Antibody design against an aminomethyltransferase C-terminal domain-containing protein

The target, a bacterial aminomethyltransferase C-terminal domain-containing protein: MQGVQMAGKRLPLPGTKVYVEGREVGEVSSGVFSPMLDCGIAFAFVDSSIPLGTPCTLELRGRHEPATIVSKRFLKKAKS

The starting antibody Fv, numbered sequentially along each chain: VH: QVQLQESGPGLVKPSETLSLTCTVSGYSIAYVNYWNWIRQPFGKGLEWMGYINYNGNTNFNPSLKNRVTISRDTSKNQFSLKLSSVTAADTAVYYCARGRAAYEMDYWGQGTTVTVSS VL: DIQMTQSPSSLSASVGDRVTITCRASQDIFKYLNWYQQKPGKAPKLLIYYADYLQSGVPSRFSGSGSGTDYTFTISSLQPEDIATYFCQQAKRLPLTFGGGTKLEIK

Here is the predicted structure of the unmutated complex.
């Protein structure tokens, strides 16, 4: 399980698909808005071979929202 | 409000090391983001120099041929640039900037001019 | 490295005109493209991210579009305060690279 930082403020729902270069690589397990980071954050099951910092997208209502794969540890500090 | 401000000497002699510091307020540099240095020679385009990310890892533009070091001091909420062996070609305005999840740079410092001259 | 070819290098237009600036990437960048405005003596300001998302606080006359290697930035009705140089920047791969810029002047 890895963290996902959204570029925008939209909150992904559980089951939201995660894509890298058009290829599905995982899905969201939970999401929340972080006031501290001023963006949406998520925890997702993502192929473990994908490095931290990898640009990705989350498909929300048929539209791909930009995001980045990040350390879940650093996201947990910002969740509160 | 997130604010970034560059500081450091405006004049550096050839062959010496350029050293600049970016002071960040309103956001911790230890939180999830990327802390960039970008430069712009007068009247010319922008060149990304590198970043230091939230966990202290760095990436540099290979065009700078290992002359670049980027470091941080999280206790002062600052990150810094060193560029070694400077020449007149390194004369530029230097910016620090916050990078977000799409590597977009949403907050920039005002820029500081560094002139390389004898 | 991904090279960004921006055109035109300069442009003169009248208030109220529709202005279009293009960037071409040397390879597919999967919409990882950002647009910046830089006024004389100032730092760049982010306008558009991920090809077509408007940054918060940016007027709606600014927009972006494109996919693959070809991207377009549009000002729907040029205003006097839009005098600036505009840059694209790819965000798909390191090193991050910028287009050469488009200097926009009002006739």
């Amino acid at each position: 399980m890895q963290g996902v930082q959204m570029a925008g403020k939209r909150l992904p729902l559980p089951g939201t698909k995660v894509y890298v270069e058009g290829r599905e690589v995982g899905e969201v397990s939970s999401g929340v808005f972080s006031p501290m980071l001023d963006c949406g954050i998520a925890f997702a099951f993502v192929d473990s071979s994908i490095p931290l910092g990898t640009p990705c997208t989350l498909e929300l209502r048929g539209r791909h929202e930009p995001a980045t794969i990040v350390s879940k540890r650093f996201l947990k500090k910002a969740k509160s | 409000q997130v604010q970034l401000q560059e500081s450091g000497p405006g004049l550096v002699k050839p062959s010496e090391t350029l050293s600049l510091t970016c002071t960040v307020s309103g956001y911790s540099i230890a939180y999830v983001n990327y802390w960039n240095w970008i430069r712009q020679p007068f009247g010319k385009g922008l060149e990304w120099m590198g970043y230091i990310n939230y966990n202290g890892n760095t990436n540099f533009n290979p065009s700078l041929k290992n002359r670049v070091t980027i470091s941080r001091d999280t206790s002062k909420n600052q990150f810094s640039l060193k560029l070694s062996s400077v020449t007149a070609a390194d004369t530029a305005v230097y910016y620090c900037a916050r990078g977000r999840a799409a590597y977009e740079m949403d907050y920039w410092g005002q820029g500081t001019t560094v002139t390389v001259s004898s | 490295d991904i090279q960004m070819t921006q055109s035109p290098s300069s442009l003169s237009a009248s208030v109220g005109d529709r202005v279009t600036i293009t960037c071409r990437a040397s390879q597919d960048i999967f919409k990882y493209l950002n647009w910046y405005q830089q006024k004389p003596g100032k730092a760049p300001k982010l306008l558009i991210y991920y090809a077509d998302y408007l940054q918060s606080g940016v007027p709606s006359r600014f927009s972006g579009s494109g996919s693959g290697t070809d991207y377009t930035f549009t000002i729907s009705s040029l205003q006097p305060e839009d005098i600036a140089t505009y840059f694209c920047q790819q965000a798909k791969r390191l090193p991050l690279t910028f287009g050469g810029g488009t200097k926009l002047e009002i006739k």

All structures and binding effects described here, however believable, were computed rather than measured.

Candidate 1. Heavy Y27F, heavy Y103E and light Y50I were together predicted to bind far worse than the starting design, which remained the reference. Heavy Y27 had rested against target L37, heavy Y103 had hydrogen-bonded to the backbone of target G53, and light Y50 had covered target T57 and P66. The variant could not be placed reliably on the target. Losing two aromatic rings may have mattered, but the substitutions could not be judged separately.

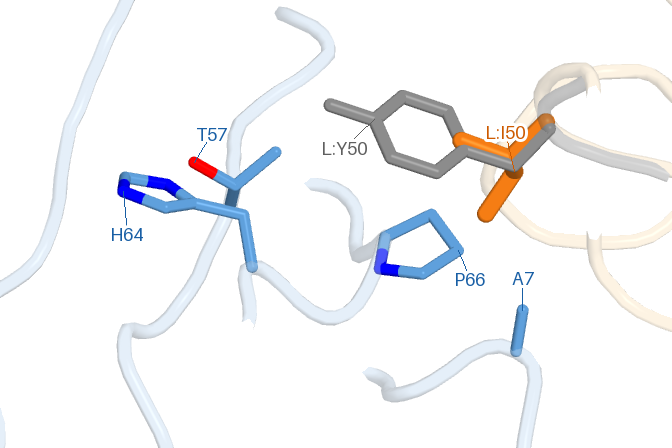
Light Y50I overlaid on the earlier pose near target T57, H64 and P66, with the old side chain gray, the new one orange and target residues blue. In every panel, a dashed line is a polar contact in that particular model; the text follows the consensus of the predictions, so the two can differ.

Candidate 2. Heavy A102V, light Y53Q and light K92Y were predicted to impair binding severely. Heavy A102 had sat against target P66, and light K92 had formed a salt bridge with target E21. Light Y53 had lain across target R63, E65 and P66, hydrogen-bonding to R63 and the H64 backbone. No dependable binding mode emerged, perhaps partly because glutamine keeps tyrosine's capacity for hydrogen bonds but lacks its flat packing surface.

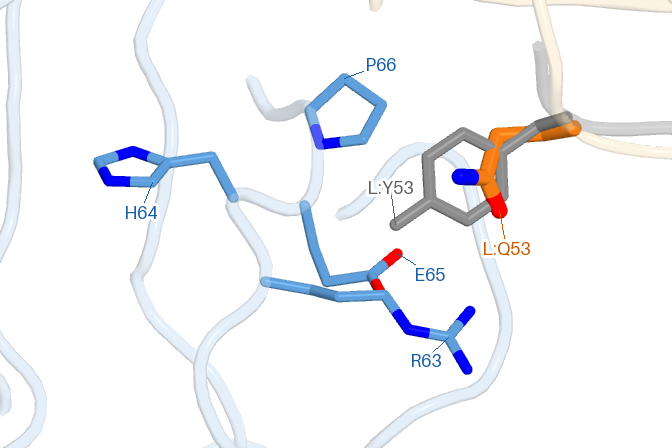
Light Y53Q beside target R63, H64, E65 and P66.

Candidate 3. With heavy Y54V, light Y50M and light D52Q, the design underperformed badly in silico. Heavy Y54 had packed against target V70 and F74 and hydrogen-bonded to the S71 backbone, which a valine side chain cannot do. The light substitutions removed the ring over target T57 and P66 and the charge paired with target R63. The complex became uncertain, leaving all of these losses as possible causes.

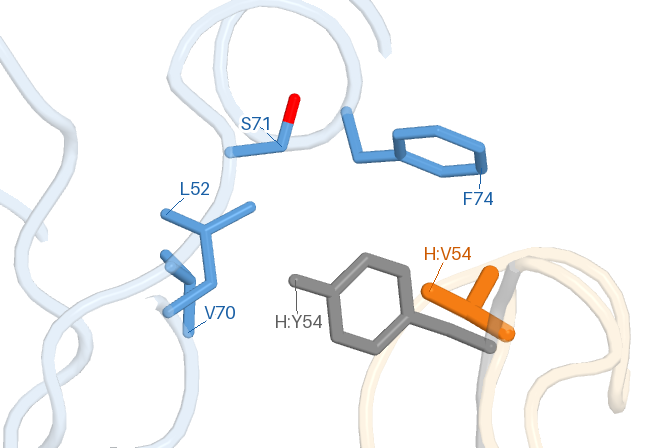
Heavy Y54V overlaid on the earlier pose, near target V70, S71 and F74.

Candidate 4. Heavy Y27M, Y31M and V32T, all in CDR-H1, were predicted to be very harmful. The tyrosines had covered target L37 and, in the case of heavy Y31, M36. Heavy V32 had nestled against target Q5, V70 and F74, with its backbone bonded to Q5. No trustworthy pose was found. Flexible methionines and a polar threonine may have fitted this largely hydrophobic patch less well.

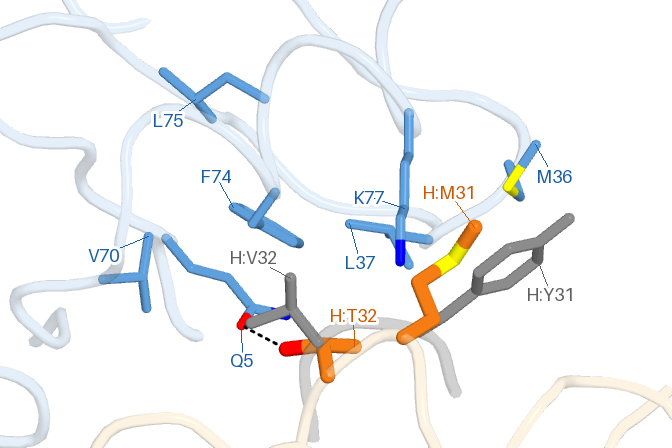
Heavy V32T and Y31M among target Q5, M36, L37, V70 and F74.

Candidate 5. Light F30Y, Y32F and K92R were predicted to improve binding. Light Y30 leaned on target E21 as the phenylalanine had, and light R92 preserved the salt bridge to it. Light F32 gave up the hydrogen bond to the backbone of target C56, but packed against C56 as well as P55. The unchanged light R93 also gained a salt bridge with E21, which may have contributed. All three substitutions passed into the new reference.

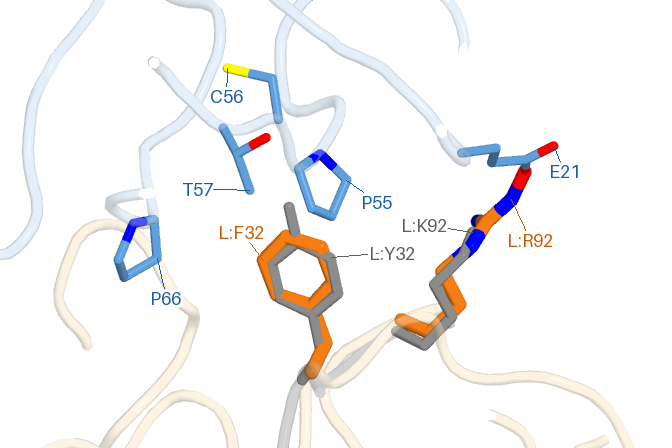
Light Y32F and K92R with target E21, P55 and C56.

Candidate 6. Heavy Y27E, heavy E104D and light Y30W were predicted to bind worse than this reference. Light W30 reached target G22 in addition to E21. However, heavy E27 lost the tyrosine's packing on target L37, and heavy D104 lost a faint contact with target A7. Heavy Y31 also left L37, and the heavy V32 backbone bond to target Q5 disappeared. A looser CDR-H1 probably outweighed anything the larger ring offered.

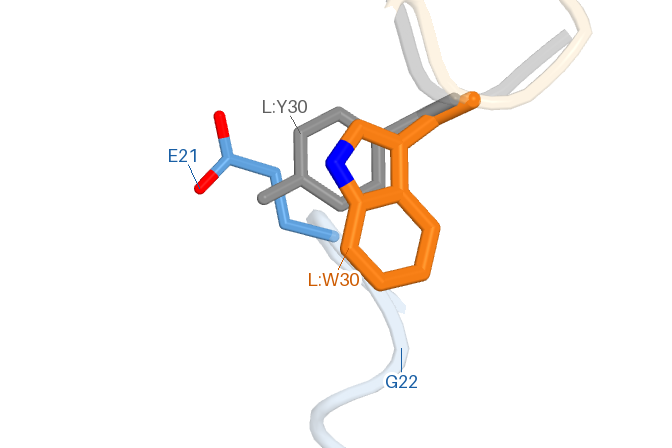
Light Y30W next to target E21 and G22.

Candidate 7. Combining heavy Y31R, heavy R100P and light Y49L was predicted to impair binding greatly. Heavy Y31 had lain on target M36 and L37, and the framework residue light Y49 on target A7 and P66. Heavy R100 had only grazed A7 in this reference. The variant had no reliable pose. A charge beside hydrophobic residues could have been responsible, as could a proline restricting the CDR-H3 backbone.

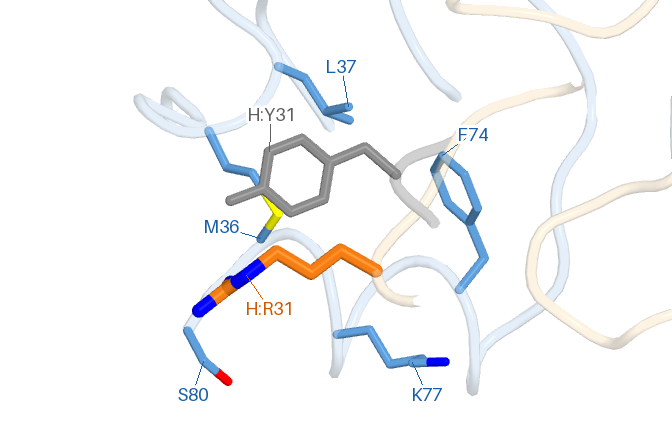
Heavy Y31R near target M36, L37 and F74.

Candidate 8. Light F32Y and D52G underperformed by a wide margin in silico, and the binding mode became uncertain. Light F32 had packed on target P55 and C56, while light D52 had paired with target R63. Tyrosine at light 32 had already been compatible with the starting complex. Suspicion therefore fell more on D52G, which removed the salt bridge and could have made CDR-L2 more flexible.

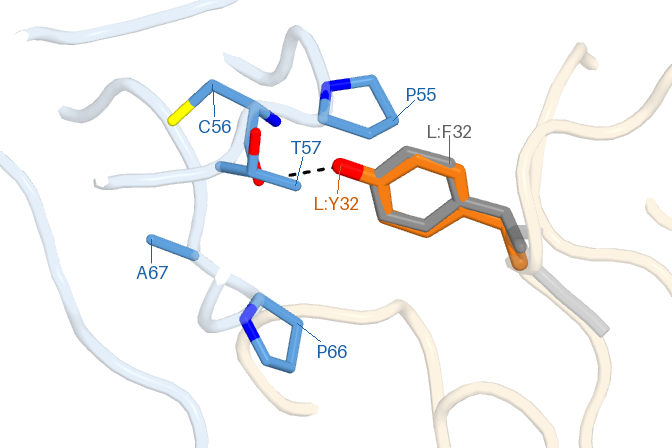
Light F32Y beside target P55, C56 and T57.

Candidate 9. Heavy N33Y, light A91P and light R92L were predicted to be harmful. Light L92 exchanged the salt bridge with target E21 for packing on target P55. Light P91, like the alanine, only brushed P55, and heavy Y33 added just a glancing contact with target L37 to one with Q5. Although the heavy A30 backbone gained a bond to target K77, heavy V32 lost its hold on target Q5 and V70. The bulky new tyrosine may have displaced its neighbour.

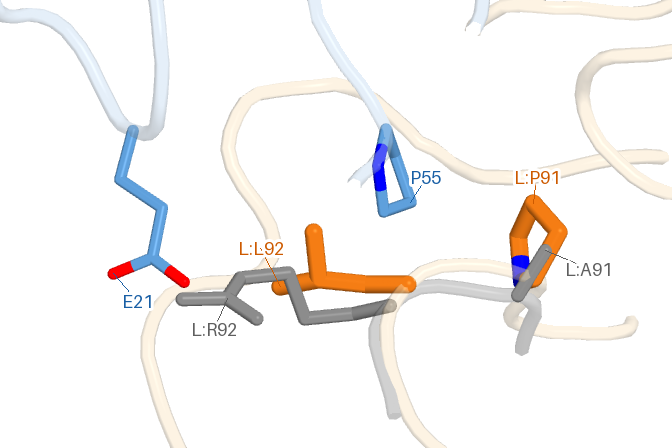
Light R92L and A91P with target E21 and P55.

Candidate 10. Heavy A30T with light Y49I outperformed the reference in silico and replaced it. Heavy T30 hardly met target F74, much like the alanine before it. Light I49 only skimmed target A7 and P66, where the tyrosine had packed. These contacts did not explain the gain, though they suggested that a ring at light 49 was dispensable.

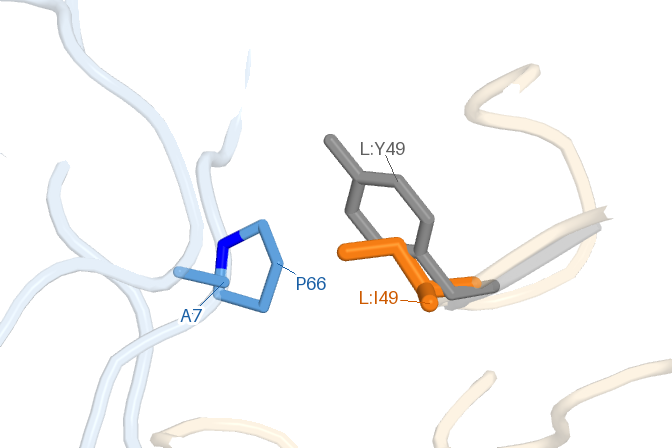
Light Y49I near target A7 and P66.

Candidate 11. Heavy R100Y and light Y50V were predicted to bind much worse. In the current reference, heavy R100 hydrogen-bonded to the backbone of target L37 and D38, and light Y50 spanned target T57, H64 and P66. The variant could not be positioned with confidence. Tyrosine cannot match arginine's array of hydrogen-bond donors, and valine covers less surface than a ring, so either change could have hurt.

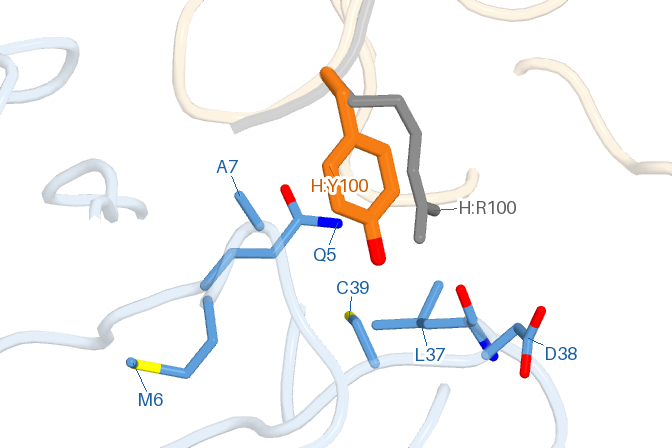
Heavy R100Y overlaid on the earlier pose, near target L37, D38 and C39.

Candidate 12. A large impairment of binding was predicted for heavy Y31E, heavy Y34L and light I49Y. Heavy Y31 had covered target M36 and L37, whereas heavy Y34 had been only marginally in contact with target G53, T68 and V70. No convincing complex formed in the model. Since light Y49 had been accommodated earlier, the heavy substitutions were likelier causes, with glutamate an unpromising partner for methionine and leucine.

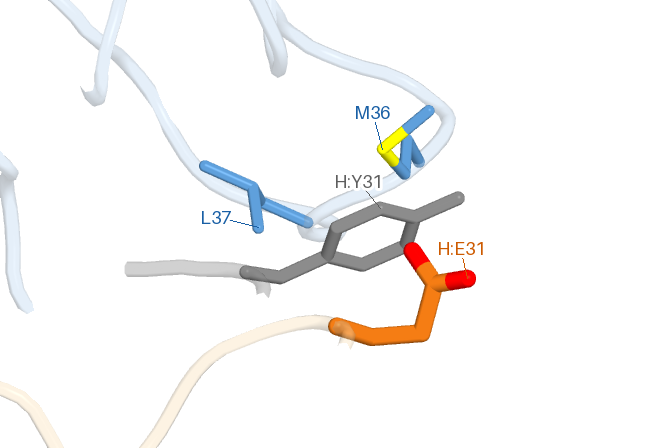
Heavy Y31E facing target M36 and L37.

Candidate 13. Heavy Y27F, A101V and A102M were predicted to be strongly harmful. Heavy F27 still packed on target L37, and heavy M102 pressed more firmly on target P66. Heavy V101 kept the alanine's contacts with target Q5, M6, A7, A67 and T68, adding packing on T68. Yet heavy V32 lost its bond to target Q5, heavy R100 its bond to target D38, and heavy Y103 its packing on target P55. Extra bulk in CDR-H3 may have pushed the surrounding residues out of position.

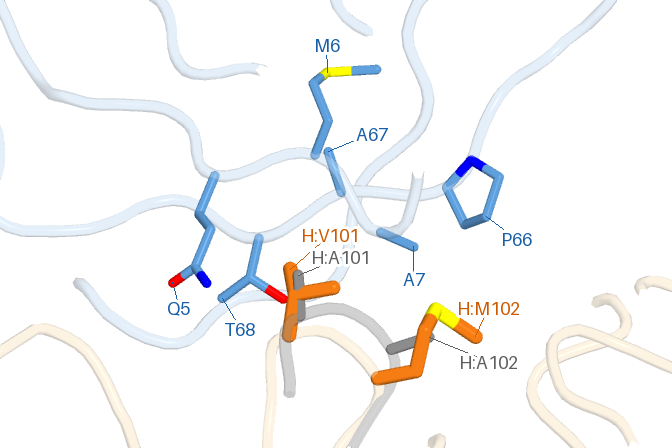
Heavy A101V and A102M with target Q5, M6, A7, P66, A67 and T68.

Candidate 14. Heavy N53D, heavy N55S and light R92L were predicted to bind better, and together became the reference. Heavy 53 had no lasting target contact before or after, and heavy S55 retained the packing on target F74. Light L92 surrendered its salt bridge with target E21 and only grazed E21 and P55. The contacts gave no clear reason for the gain. R92L had also appeared in candidate 9, so its own effect remained unresolved, but that salt bridge was evidently not required.

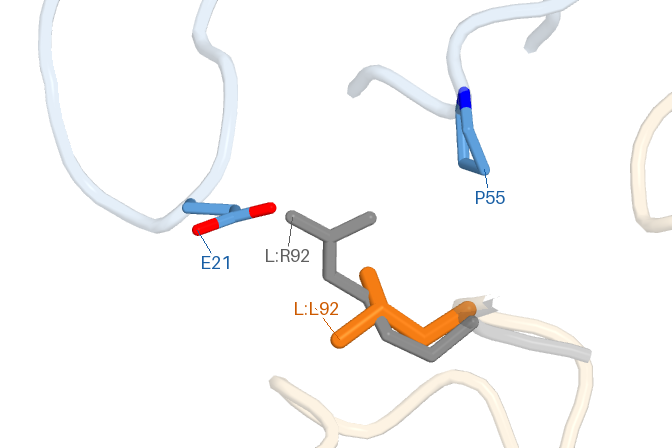
Light R92L beside target E21 and P55.

Candidate 15. Heavy Y31Q and A101Q underperformed markedly in silico. Heavy Q31 still contacted target M36 and L37. Heavy Q101 kept the backbone bond to target T68 and added a bond to the M6 backbone, but lost packing on A67. Meanwhile, heavy V32 released its bond to target Q5, and heavy R100 its bonds to target L37 and D38. As in candidate 13, enlarging heavy 101 coincided with broken bonds nearby, suggesting a tight space.

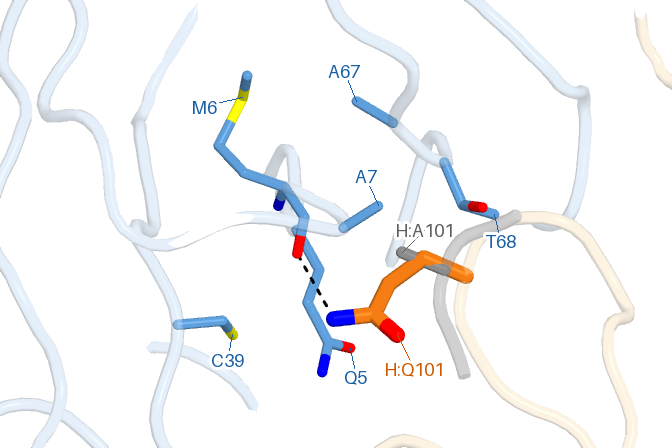
Heavy A101Q among target Q5, M6, A7, A67 and T68.

Candidate 16. Heavy T30D and light Y50G were predicted to bind far worse, with no dependable pose. Heavy T30 had scarcely touched target F74, whereas light Y50 had covered target T57, H64 and P66. Glycine left no side chain to fill that space and seemed the likelier cause, although the added charge could not be excluded.

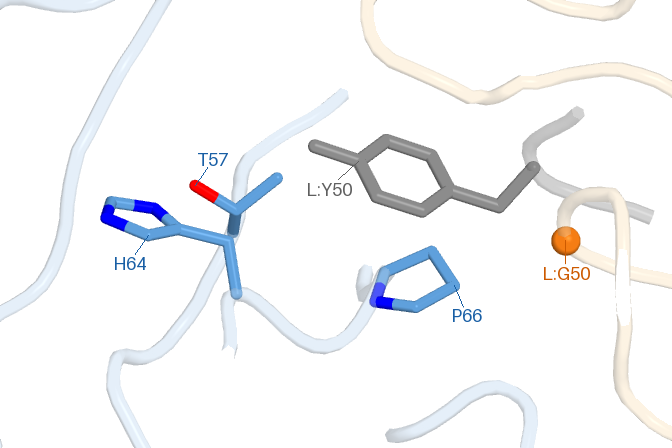
Light Y50G near target T57, H64 and P66.

Candidate 14 was the best design overall, predicted to bind far better than the start and with a confidently modelled interface. It carried heavy A30T, N53D and N55S, and light F30Y, Y32F, Y49I and R92L.

Its sequence: VH: QVQLQESGPGLVKPSETLSLTCTVSGYSITYVNYWNWIRQPFGKGLEWMGYIDYSGNTNFNPSLKNRVTISRDTSKNQFSLKLSSVTAADTAVYYCARGRAAYEMDYWGQGTTVTVSS VL: DIQMTQSPSSLSASVGDRVTITCRASQDIYKFLNWYQQKPGKAPKLLIIYADYLQSGVPSRFSGSGSGTDYTFTISSLQPEDIATYFCQQALRLPLTFGGGTKLEIK

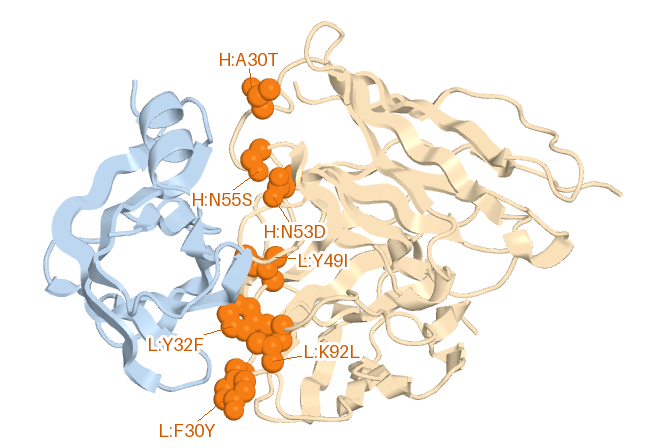
The final complex, with the target pale blue, the binder pale orange and side chains that differ from the start shown as orange spheres.

What the predictions favored for this target was aromatic packing around a compact CDR-H3, though every inference came from combined substitutions. On the heavy chain, they favored tyrosine at 31 against target M36 and L37, valine at 32 against target Q5, V70, F74 and L75, and tyrosine at 54 against target S71 and F74. In CDR-H3, they favored arginine at 100 bonding to the backbone of target L37 and D38, a small alanine at 101 against target Q5 to A7 and A67, and tyrosine at 103 by target G53 and P55.

On the light chain, the preferred arrangement had phenylalanine at 32 over target P55 to T57, tyrosines at 50 and 53 along target R63 to P66, and aspartate at 52 paired with R63. Target E21 was met by tyrosine at light 30 and arginine at light 93. There was room for change at heavy 30, 53 and 55 and at light 49 and 92.

The predictions argued against combinations that removed the ring at light 50 or heavy 31, neutralized light 52, replaced heavy R100, or enlarged heavy 101 or 102. They also disfavored new contacts that came at the cost of the backbone bond between heavy V32 and target Q5.